The site on the ArnR1-like winged helix-turn-helix domain-containing protein from the TACK group posed a problem of mixed chemistry. Charged and polar side chains lay among aromatic and aliphatic ones, spread over helices and loops, so a binder had to cover the nonpolar surface without leaving polar groups buried and unpaired. The binder was a nanobody (VHH), numbered here sequentially along its chain, as is the target. All structures and outcomes below came from a computational model and remain plausible but untested predictions.

Target sequence: MMEEQLKVLKAMSEITSRVDMNTFAHKVGIDTSQTLQCMQELVSSGFIKKVGGGYAITKKGQIILKAIKPLQKENEFHFYTGLGKPTGFSAESLKDFYEIVKRVAPESLDFHLYRGDFENWSIAVLKDATIAKEIASLKVECIKGEELRQRILKAIATRYGF

Starting nanobody: DVQLVESGGGLVQPGGSLRLSCAASGFTFSDYSMGWFRQAPGKEREFIGTIYLVGGSTWYAVSEKGRFTISRDNSKNTLYLQMNSLRPEDTAVYYCARLPPDGPPDYGAYWGQGTLVTVSS

Backbone model:
């Protein structure tokens, strides 16, 4: 998703009343023509839909907004390979978490899964018991390493539409 | 005003059993992982194990190897540590802790005042 499309989508999520296109474009900080083009692209990609002469954010749109929302500092996920062994990676959003899981040492995934850290964070921070249960099942299946990486990525992508 | 109050410590003979309790207040207990730690005289605080949110899954430090069981009762806002086959080296102050959401207890934990367990023949 282009940065301008995301700005438009975020601005739509913050509106509490109907506004005309020129006023909306001014709030977004791009011209009306570009704003309309972004909205057409968002419709085409399924993030918003036309309703009654206006637009509404779809479920797909709400999921992306949630995924990119910056986390409070106390809710960030810090990746370790063991007690006292930080990797230096910290996830500042759900999207950031997903991207780090692609790259982090497989030992970090094993450590956090089998401690229950991913399951716990999913419930405490993401408020998502469904993804937490799916992640917990990987522990029961004794999945580790690169297979674990792929299973976590698939679970998050399927759940959140990445 | 997070409060964690441990109780149930005391003097016990080697091979005995003891159950510690931790009464929690000032937060939504069921939303947090909880843990037990201990500190023997002259030693650094040692991690015992963690109990996660609803569902009660647990993780233990290898040194405990089945002698200790962590449980919780969310309806009573209470955390428990059942200790069996106690040894003199288990003599320590035992601490209840509220753990950060991302796992390792390297930072962000809130601690109780502790309860003393003495294992002596």
């Amino acid at each position: 998703m282009m940065e301008e499309q995301l700005k438009v989508l975020k601005a739509m999520s913050e509106i509490t009343s109907r506004v005309d296109m020129n006023t909306f474009a001014h709030k977004v900080g791009i011209d009306t023509s570009q704003t309309l083009q972004c909205m057409q692209e968002l419709v085409s990609s399924g993030f918003i839909k036309k309703v009654g002469g206006g637009y509404a954010i779809t479920k797909k749109g709400q999921i992306i907004l949630k995924a990119i929302k910056p986390l409070q500092k106390e809710n960030e996920f810090h990746f370790y390979t063991g007690l006292g062994k930080p990797t230096g990676f910290s996830a500042e959003s759900l999207k950031d978490f997903y991207e780090i899981v692609k790259r982090v040492a497989p030992e970090s995934l094993d450590f956090h899964l089998y401690r229950g850290d991913f399951e716990n964070w999913s419930i405490a921070v993401l408020k998502d018991a469904t993804i937490a249960k799916e992640i917990a099942s990987l522990k029961v299946e004794c999945i580790k390493g690169e297979e674990l990486r792929q299973r976590i990525l698939k679970a998050i992508a399927t759940r959140y539409g990445f | 005003d997070v409060q964690l109050v441990e109780s149930g410590g005391g003097l016990v003979q080697p091979g005995g059993s003891l159950r510690l309790s931790c009464a929690a207040s000032g937060f939504t207990f069921s939303d947090y992982s909880m843990g037990w730690f201990r500190q023997a005289p002259g030693k650094e605080r040692e991690f015992i194990g963690t109990i996660y949110l609803v569902g009660g899954s647990t993780w233990y430090a290898v040194s405990e190897k089945g002698r200790f069981t962590i449980s919780r009762d969310n309806s009573k806002n209470t955390l428990y540590l059942q200790m069996n086959s106690l040894r003199p080296e288990d003599t320590a102050v035992y601490y209840c802790a509220r753990l950060p959401p991302d796992g390792p207890p390297d930072y962000g934990a809130y601690w109780g005042q502790g309860t003393l367990v003495t294992v002596s023949s």

In the starting model, the binder's CDR3 reached from target Phe77, His78 and Tyr80, in a loop, to the helical residues Arg115, Asn120 and Val125. CDR2 lay along the target between Arg115 and Ala124, CDR1 hydrogen-bonded to target Asn120, and framework Phe47 rested against target Leu83. Each round altered the best design so far, called the working design, and was compared with it.

Round 1 combined S33T in CDR1 with T50Q in CDR2. Binder Ser33 had hydrogen-bonded to target Asn120, while Thr50 had no consistent partner. Predicted affinity rose, and both changes entered the working design. Thr33 kept the bond, and Gln50 formed one to target Arg115. The longer amide may have helped by reaching the arginine, although the two changes were not tested apart.

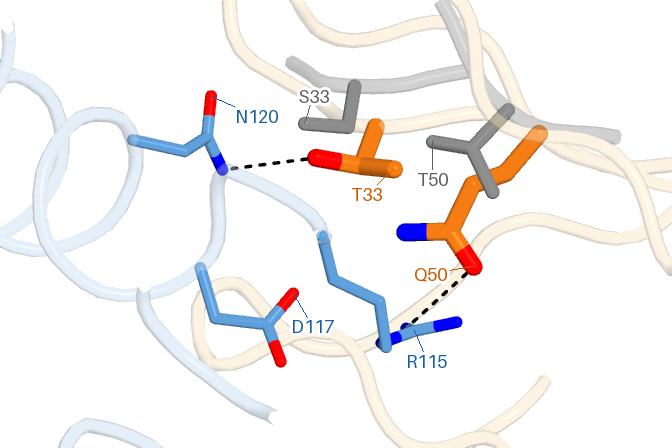
S33T and T50Q near target Arg115, Asp117 and Asn120, with old side chains in gray, new ones in orange and target residues in blue. Only one of the repeated predictions is pictured each time, with dashes for its possible hydrogen bonds; the discussion ignores those that don't recur across predictions.

Round 2 made P101I in CDR3, where the proline had touched target Val125 and bonded through its backbone to target Asn120. Predicted affinity fell sharply, and the change was dropped. The model could not place the variant reliably, possibly because the proline ring had held the loop in a shape suited to the site.

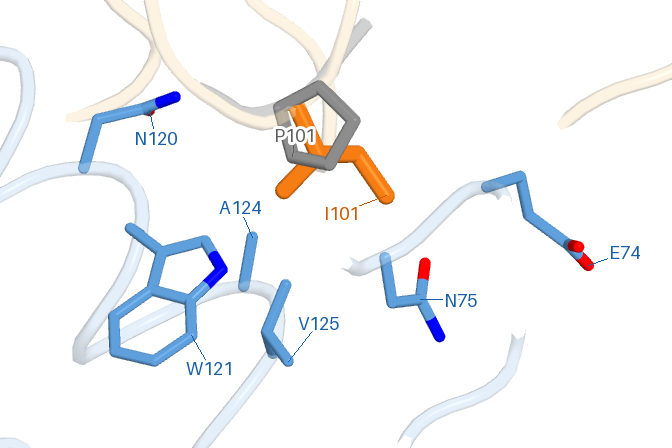
P101I with target Asn120, Trp121, Ala124 and Val125.

Round 3 paired Y52L in CDR2 with G103D in CDR3. Binder Tyr52 had lain against target Arg115, Gly116 and Asn120, hydrogen-bonding to Asp117 and the Arg115 backbone. The backbone of binder Gly103 had also bonded to that arginine. A large fall in predicted affinity ruled the pair out. No dependable pose emerged, so either the lost tyrosine bonds or the bulk and charge added at the glycine could have been responsible.

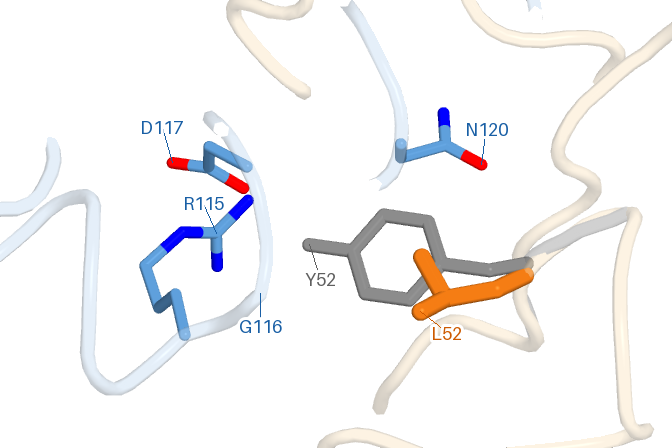
Y52L overlaid on the earlier design's pose, with target Arg115, Gly116, Asp117 and Asn120.

Round 4 introduced P104M at a CDR3 proline that had contacted target Tyr80. Predicted affinity rose substantially, and the change was carried forward. Met104 retained that contact and extended to target Phe111, His112 and Arg115, while binder Leu53 lost touch with target Ala124. The long, flexible, nonpolar side chain probably covered a largely aromatic surface beyond the reach of proline.

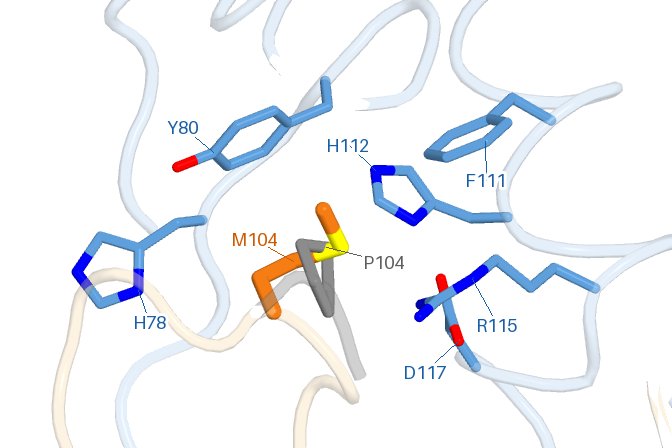
P104M among target Tyr80, Phe111, His112 and Arg115.

Round 5 replaced two CDR3 aspartates through D102G and D106P. Asp102 had touched target Phe77 and hydrogen-bonded to both the backbone and side chain of His78, while Asp106 had bonded to target Tyr80. Predicted affinity fell, so both aspartates stayed. Gly102 held target His78 only through a bond between backbones, and Pro106 made no lasting contact. Binder Pro101 and Gly103 also lost their backbone bonds to the target, suggesting a disturbance along the loop.

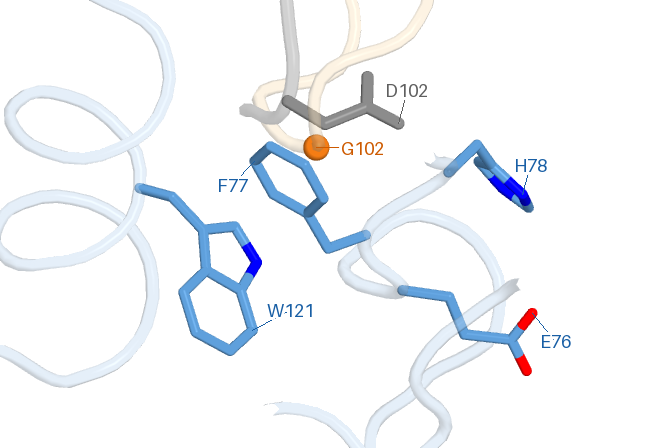
D102G beside target Glu76, Phe77, His78 and Trp121.

In round 6, D102N and G103D altered the neighbouring residues that had engaged target Phe77, His78 and Arg115. The result was a steep fall in predicted affinity, and neither was kept. The complex was too uncertain for contacts to be read. G103D had now appeared twice with this result, hinting that the position had little tolerance for aspartate.

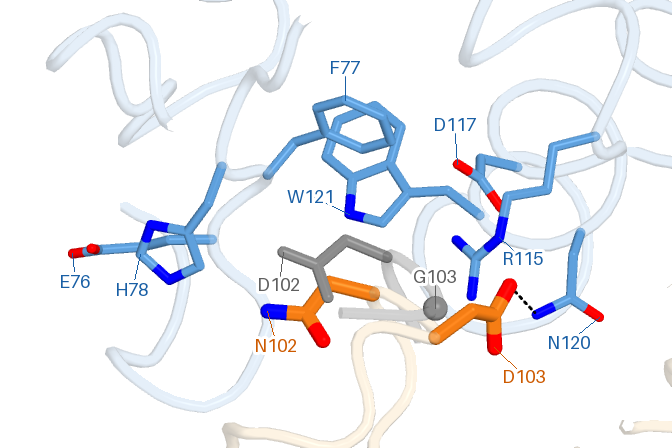
D102N and G103D with target Phe77, His78, Arg115 and Asp117.

Round 7 combined the reversion Q50T with D106P, replacing the hydrogen-bond partners of target Arg115 and Tyr80, respectively. Predicted affinity was essentially unchanged, and the working design stood. Both new residues only grazed those partners. Binder Phe47 gained contact with target Arg115, Leu53 shifted from target Asn120 to Ala124, and Met104 lost target His112. Either the two bonds contributed little or the new packing offset their loss.

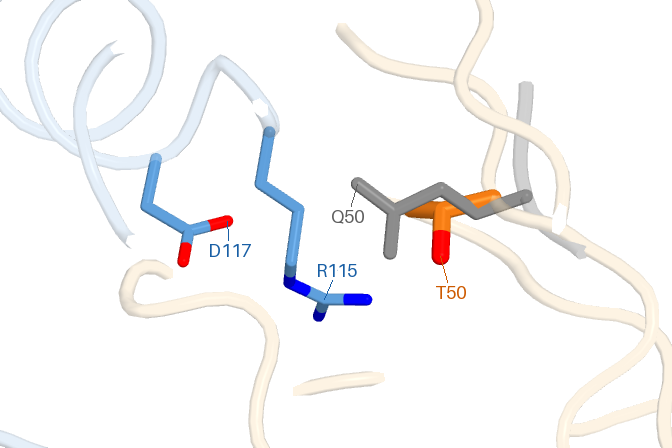
Q50T near target Arg115 and Asp117.

Round 8 tested T33N alone, at the CDR1 threonine bonded to target Asn120. Predicted affinity held level, and threonine was retained. Asn33 bonded to the same partner, as serine and threonine had, so the position appeared to accept several small polar side chains.

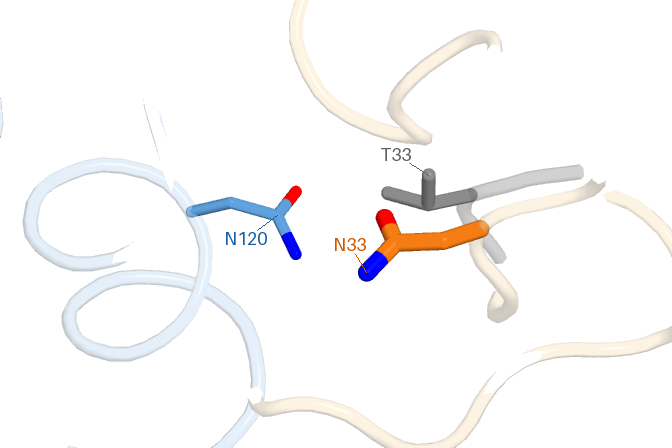
T33N beside target Asn120.

Round 9 brought together D102N and D106P, at the aspartates that had held target Phe77, His78 and Tyr80. Predicted affinity fell a long way, and the pair was discarded. Asn102 lay against target His78 with a bond between their backbones, while Pro106 merely brushed target Leu83 and Arg115. Binder Met104 and Pro105 gained contacts, but Phe47, Gln50 and Leu53 lost theirs with target Leu83, Arg115 and Asn120, respectively. A rearranged CDR3 may have unseated the rest of the binding face.

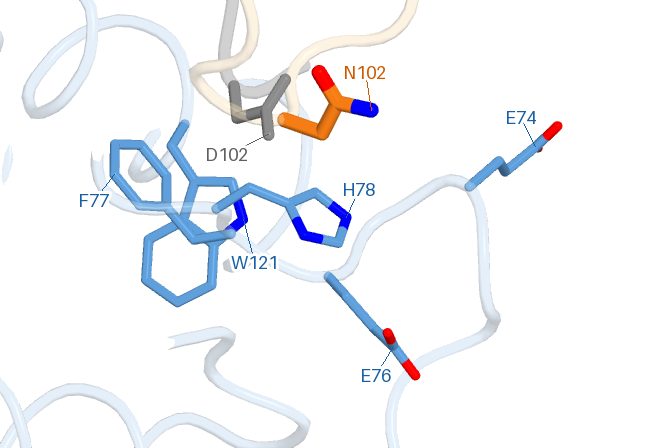
D102N with target Glu74, Glu76, Phe77 and His78.

Round 10 made L53S in CDR2 and D106R in CDR3. The leucine had rested on target Asn120, and the aspartate had bonded to target Tyr80. With these changes predicted affinity fell markedly, and both were set aside. Ser53 hydrogen-bonded to target Asn120, and Arg106 to target His78 and the Glu76 backbone. However, binder Asp102 lost its bond to the histidine side chain, and Tyr107 lost its contact there. The arginine may have displaced better partners, though the smaller side chain at position 53 could also have mattered.

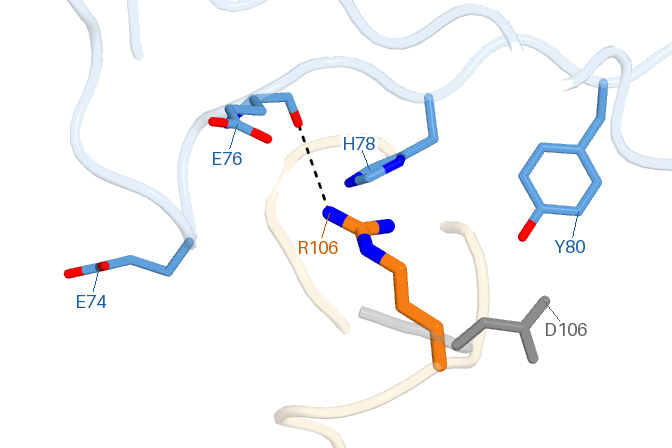
D106R near target Glu76, His78 and Tyr80.

Round 11 joined W59Y in CDR2 to G103Y. Binder Trp59 had covered target Leu83 and Arg115, and the Gly103 backbone had bonded to the same arginine. Predicted affinity fell heavily, leaving the working design as it was. The variant had no reliable placement. Because tyrosine is uncharged, the result suggested that size or backbone geometry mattered at position 103, although the loss of tryptophan could not be discounted.

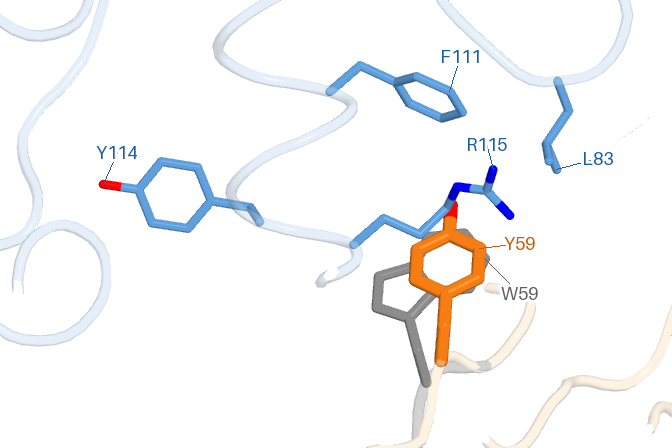
W59Y with target Leu83, Phe111, Tyr114 and Arg115.

Round 12 tried L53Q and M104W. The leucine had contacted target Asn120, and the methionine target Tyr80, Phe111, His112 and Arg115. A fall in predicted affinity followed, and neither change was adopted. Trp104 kept the methionine's partners, adding target Leu83 and a bond to the His78 backbone. Gln53, however, only skimmed the target helix, and binder Asp106 lost its bond to target Tyr80. The added contacts apparently failed to repay looser packing at position 53, crowding by the rigid indole, or both.

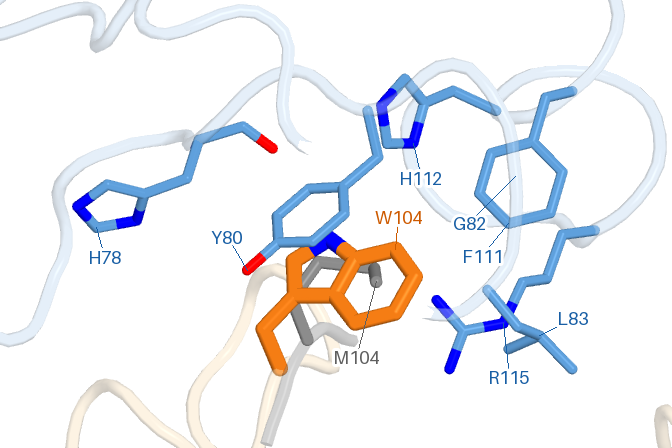
M104W among target His78, Tyr80, Leu83, Phe111 and Arg115.

Round 13 introduced two acids, W59D and G103E, in place of the tryptophan on target Leu83 and Arg115 and the glycine bonded to Arg115. Predicted affinity fell greatly, and the variant was rejected. The model found no trustworthy arrangement, despite the target's positive charge nearby. Lost aromatic packing and a side chain at position 103 were both plausible causes.

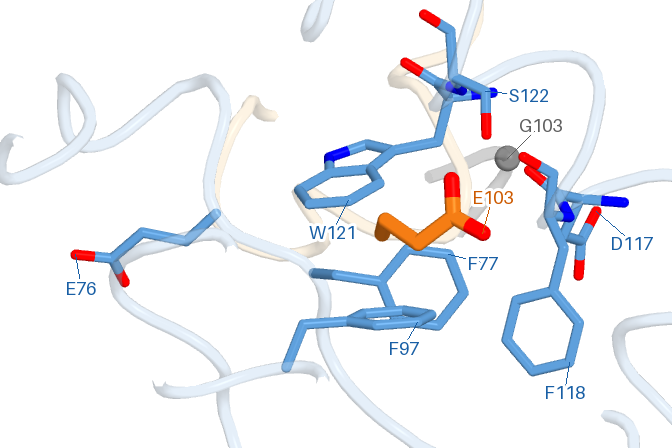
G103E overlaid on the earlier design's pose, with target Phe77, Asp117, Phe118 and Trp121.

Round 14 made the single change D106T at the aspartate bonded to target Tyr80. Predicted affinity fell, and aspartate remained. Thr106 scarcely reached the tyrosine, while binder Pro101 gained contact with target Ala124. The missing hydrogen bond was a possible cause, but the contacts did not fully explain the result, since round 7 had lost the same bond at no net cost.

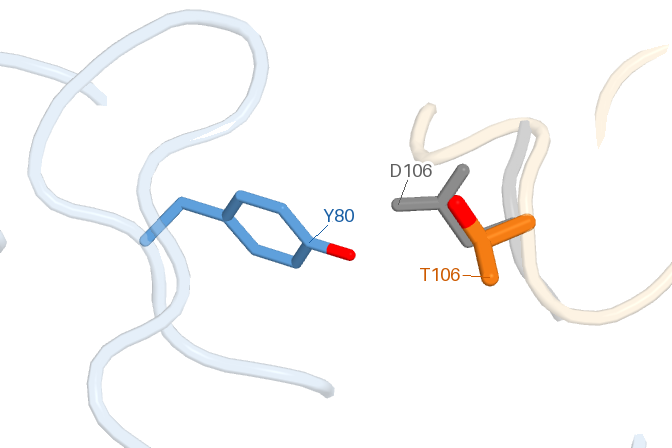
D106T beside target Tyr80.

Round 15 examined D102N by itself, where aspartate had touched target Phe77 and bonded to the backbone and side chain of His78. Predicted affinity fell, and the change was not taken up. Asn102 kept the Phe77 contact and the bond to the His78 backbone, and its own backbone bonded to target Arg115. The bond to the histidine side chain disappeared, as did the contact between binder Met104 and target His112. Since asparagine closely matches aspartate in shape, the carboxylate was probably the better partner for the histidine ring.

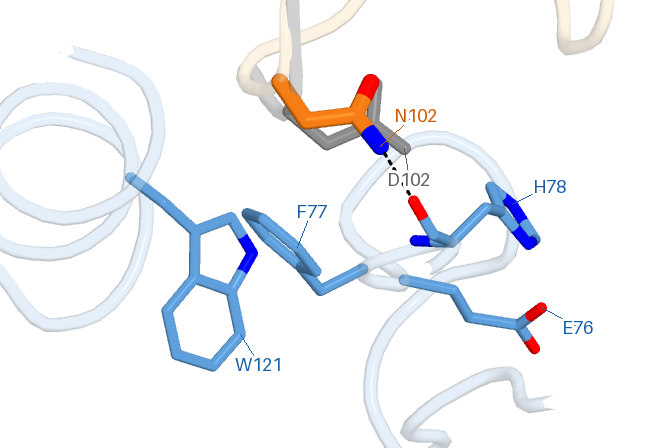
D102N beside target Glu76, Phe77, His78 and Trp121.

Round 16 combined Q50T and L53F in CDR2, where glutamine had bonded to target Arg115 and leucine had touched target Asn120. Predicted affinity rose, and this variant became the working design. Thr50 maintained the arginine bond, and Phe53 spread across target Asn120, Ile123 and Ala124. Binder Phe47 and Pro101 gained target Arg115 and Ala124, respectively, while binder Met104 and Tyr107 lost target His112 and Tyr80. Broader coverage of the helix by the phenyl ring was a likely contributor, although neither change was isolated.

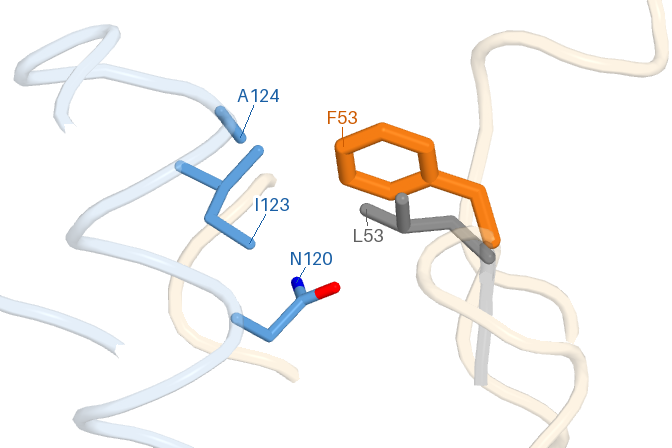
L53F against target Asn120, Ile123 and Ala124.

Round 17 applied Y52L alone, at the tyrosine that had lain along target Arg115, Gly116 and Asn120 and bonded to Asp117 and the Arg115 backbone. Predicted affinity stayed about the same, and tyrosine was kept. Leu52 still touched target Gly116 and Asn120 but made no hydrogen bonds, and binder Phe47 and Thr50 disengaged from target Arg115. The tyrosine's bonds therefore seemed dispensable here. This pointed to G103D as the likelier cause of the fall in round 3, though the surrounding design had since changed.

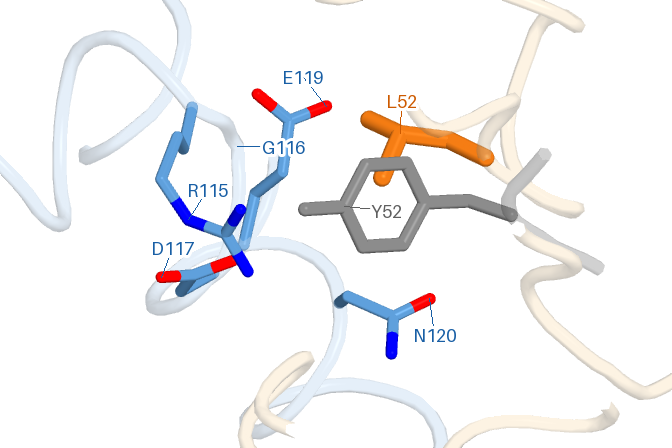
Y52L with target Arg115, Gly116, Asp117 and Asn120.

The best design overall was that of round 16. It differed from the start by S33T, L53F and P104M, with position 50 back at threonine. Its predicted affinity was far above that of the starting nanobody, and its interface was modelled with confidence.

Final nanobody: DVQLVESGGGLVQPGGSLRLSCAASGFTFSDYTMGWFRQAPGKEREFIGTIYFVGGSTWYAVSEKGRFTISRDNSKNTLYLQMNSLRPEDTAVYYCARLPPDGMPDYGAYWGQGTLVTVSS

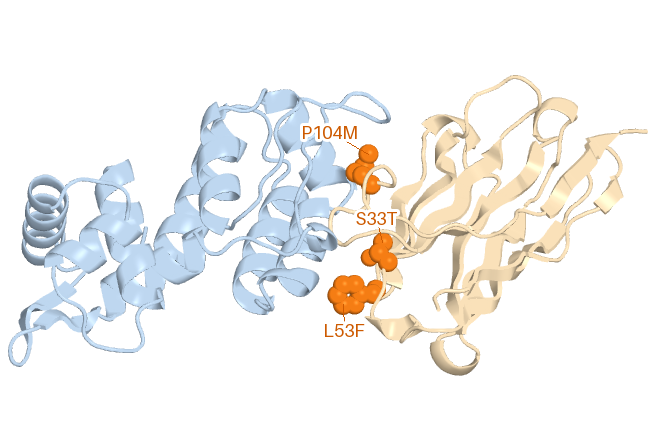
The whole final complex, with the target in pale blue, the binder in pale orange and the side chains that differ from the start as orange spheres.

Taken together, the predictions favored a binder anchored by CDR3 positions 101 to 104. They preferred proline to isoleucine at 101, against target Asn120, Ala124 and Val125, and aspartate to asparagine at 102, facing target His78. Glycine was favored at 103, with its backbone bonded to target Arg115: every variant replacing it lost a reliable pose, although each also carried another change. At 104, a flexible nonpolar methionine against target Tyr80 and Phe111 gave the largest predicted gain. Aspartate at 106, bonded to target Tyr80, was a less consistent preference.

Outside CDR3, the predictions favored a design with an aromatic ring at binder position 53 over target Ile123 and Ala124. Binder Phe47 and Trp59 covered target Leu83 and Arg115, though their separate contributions were not established. There was more latitude at 33, which took small hydrogen-bonding residues, at 50, which took threonine or glutamine, and at 52, which took tyrosine or leucine. The predictions argued against adding a side chain at 103, removing the proline at 101 or neutralizing the acid at 102, and more tentatively against a polar residue at 53 or an arginine at 106 that competed for target His78.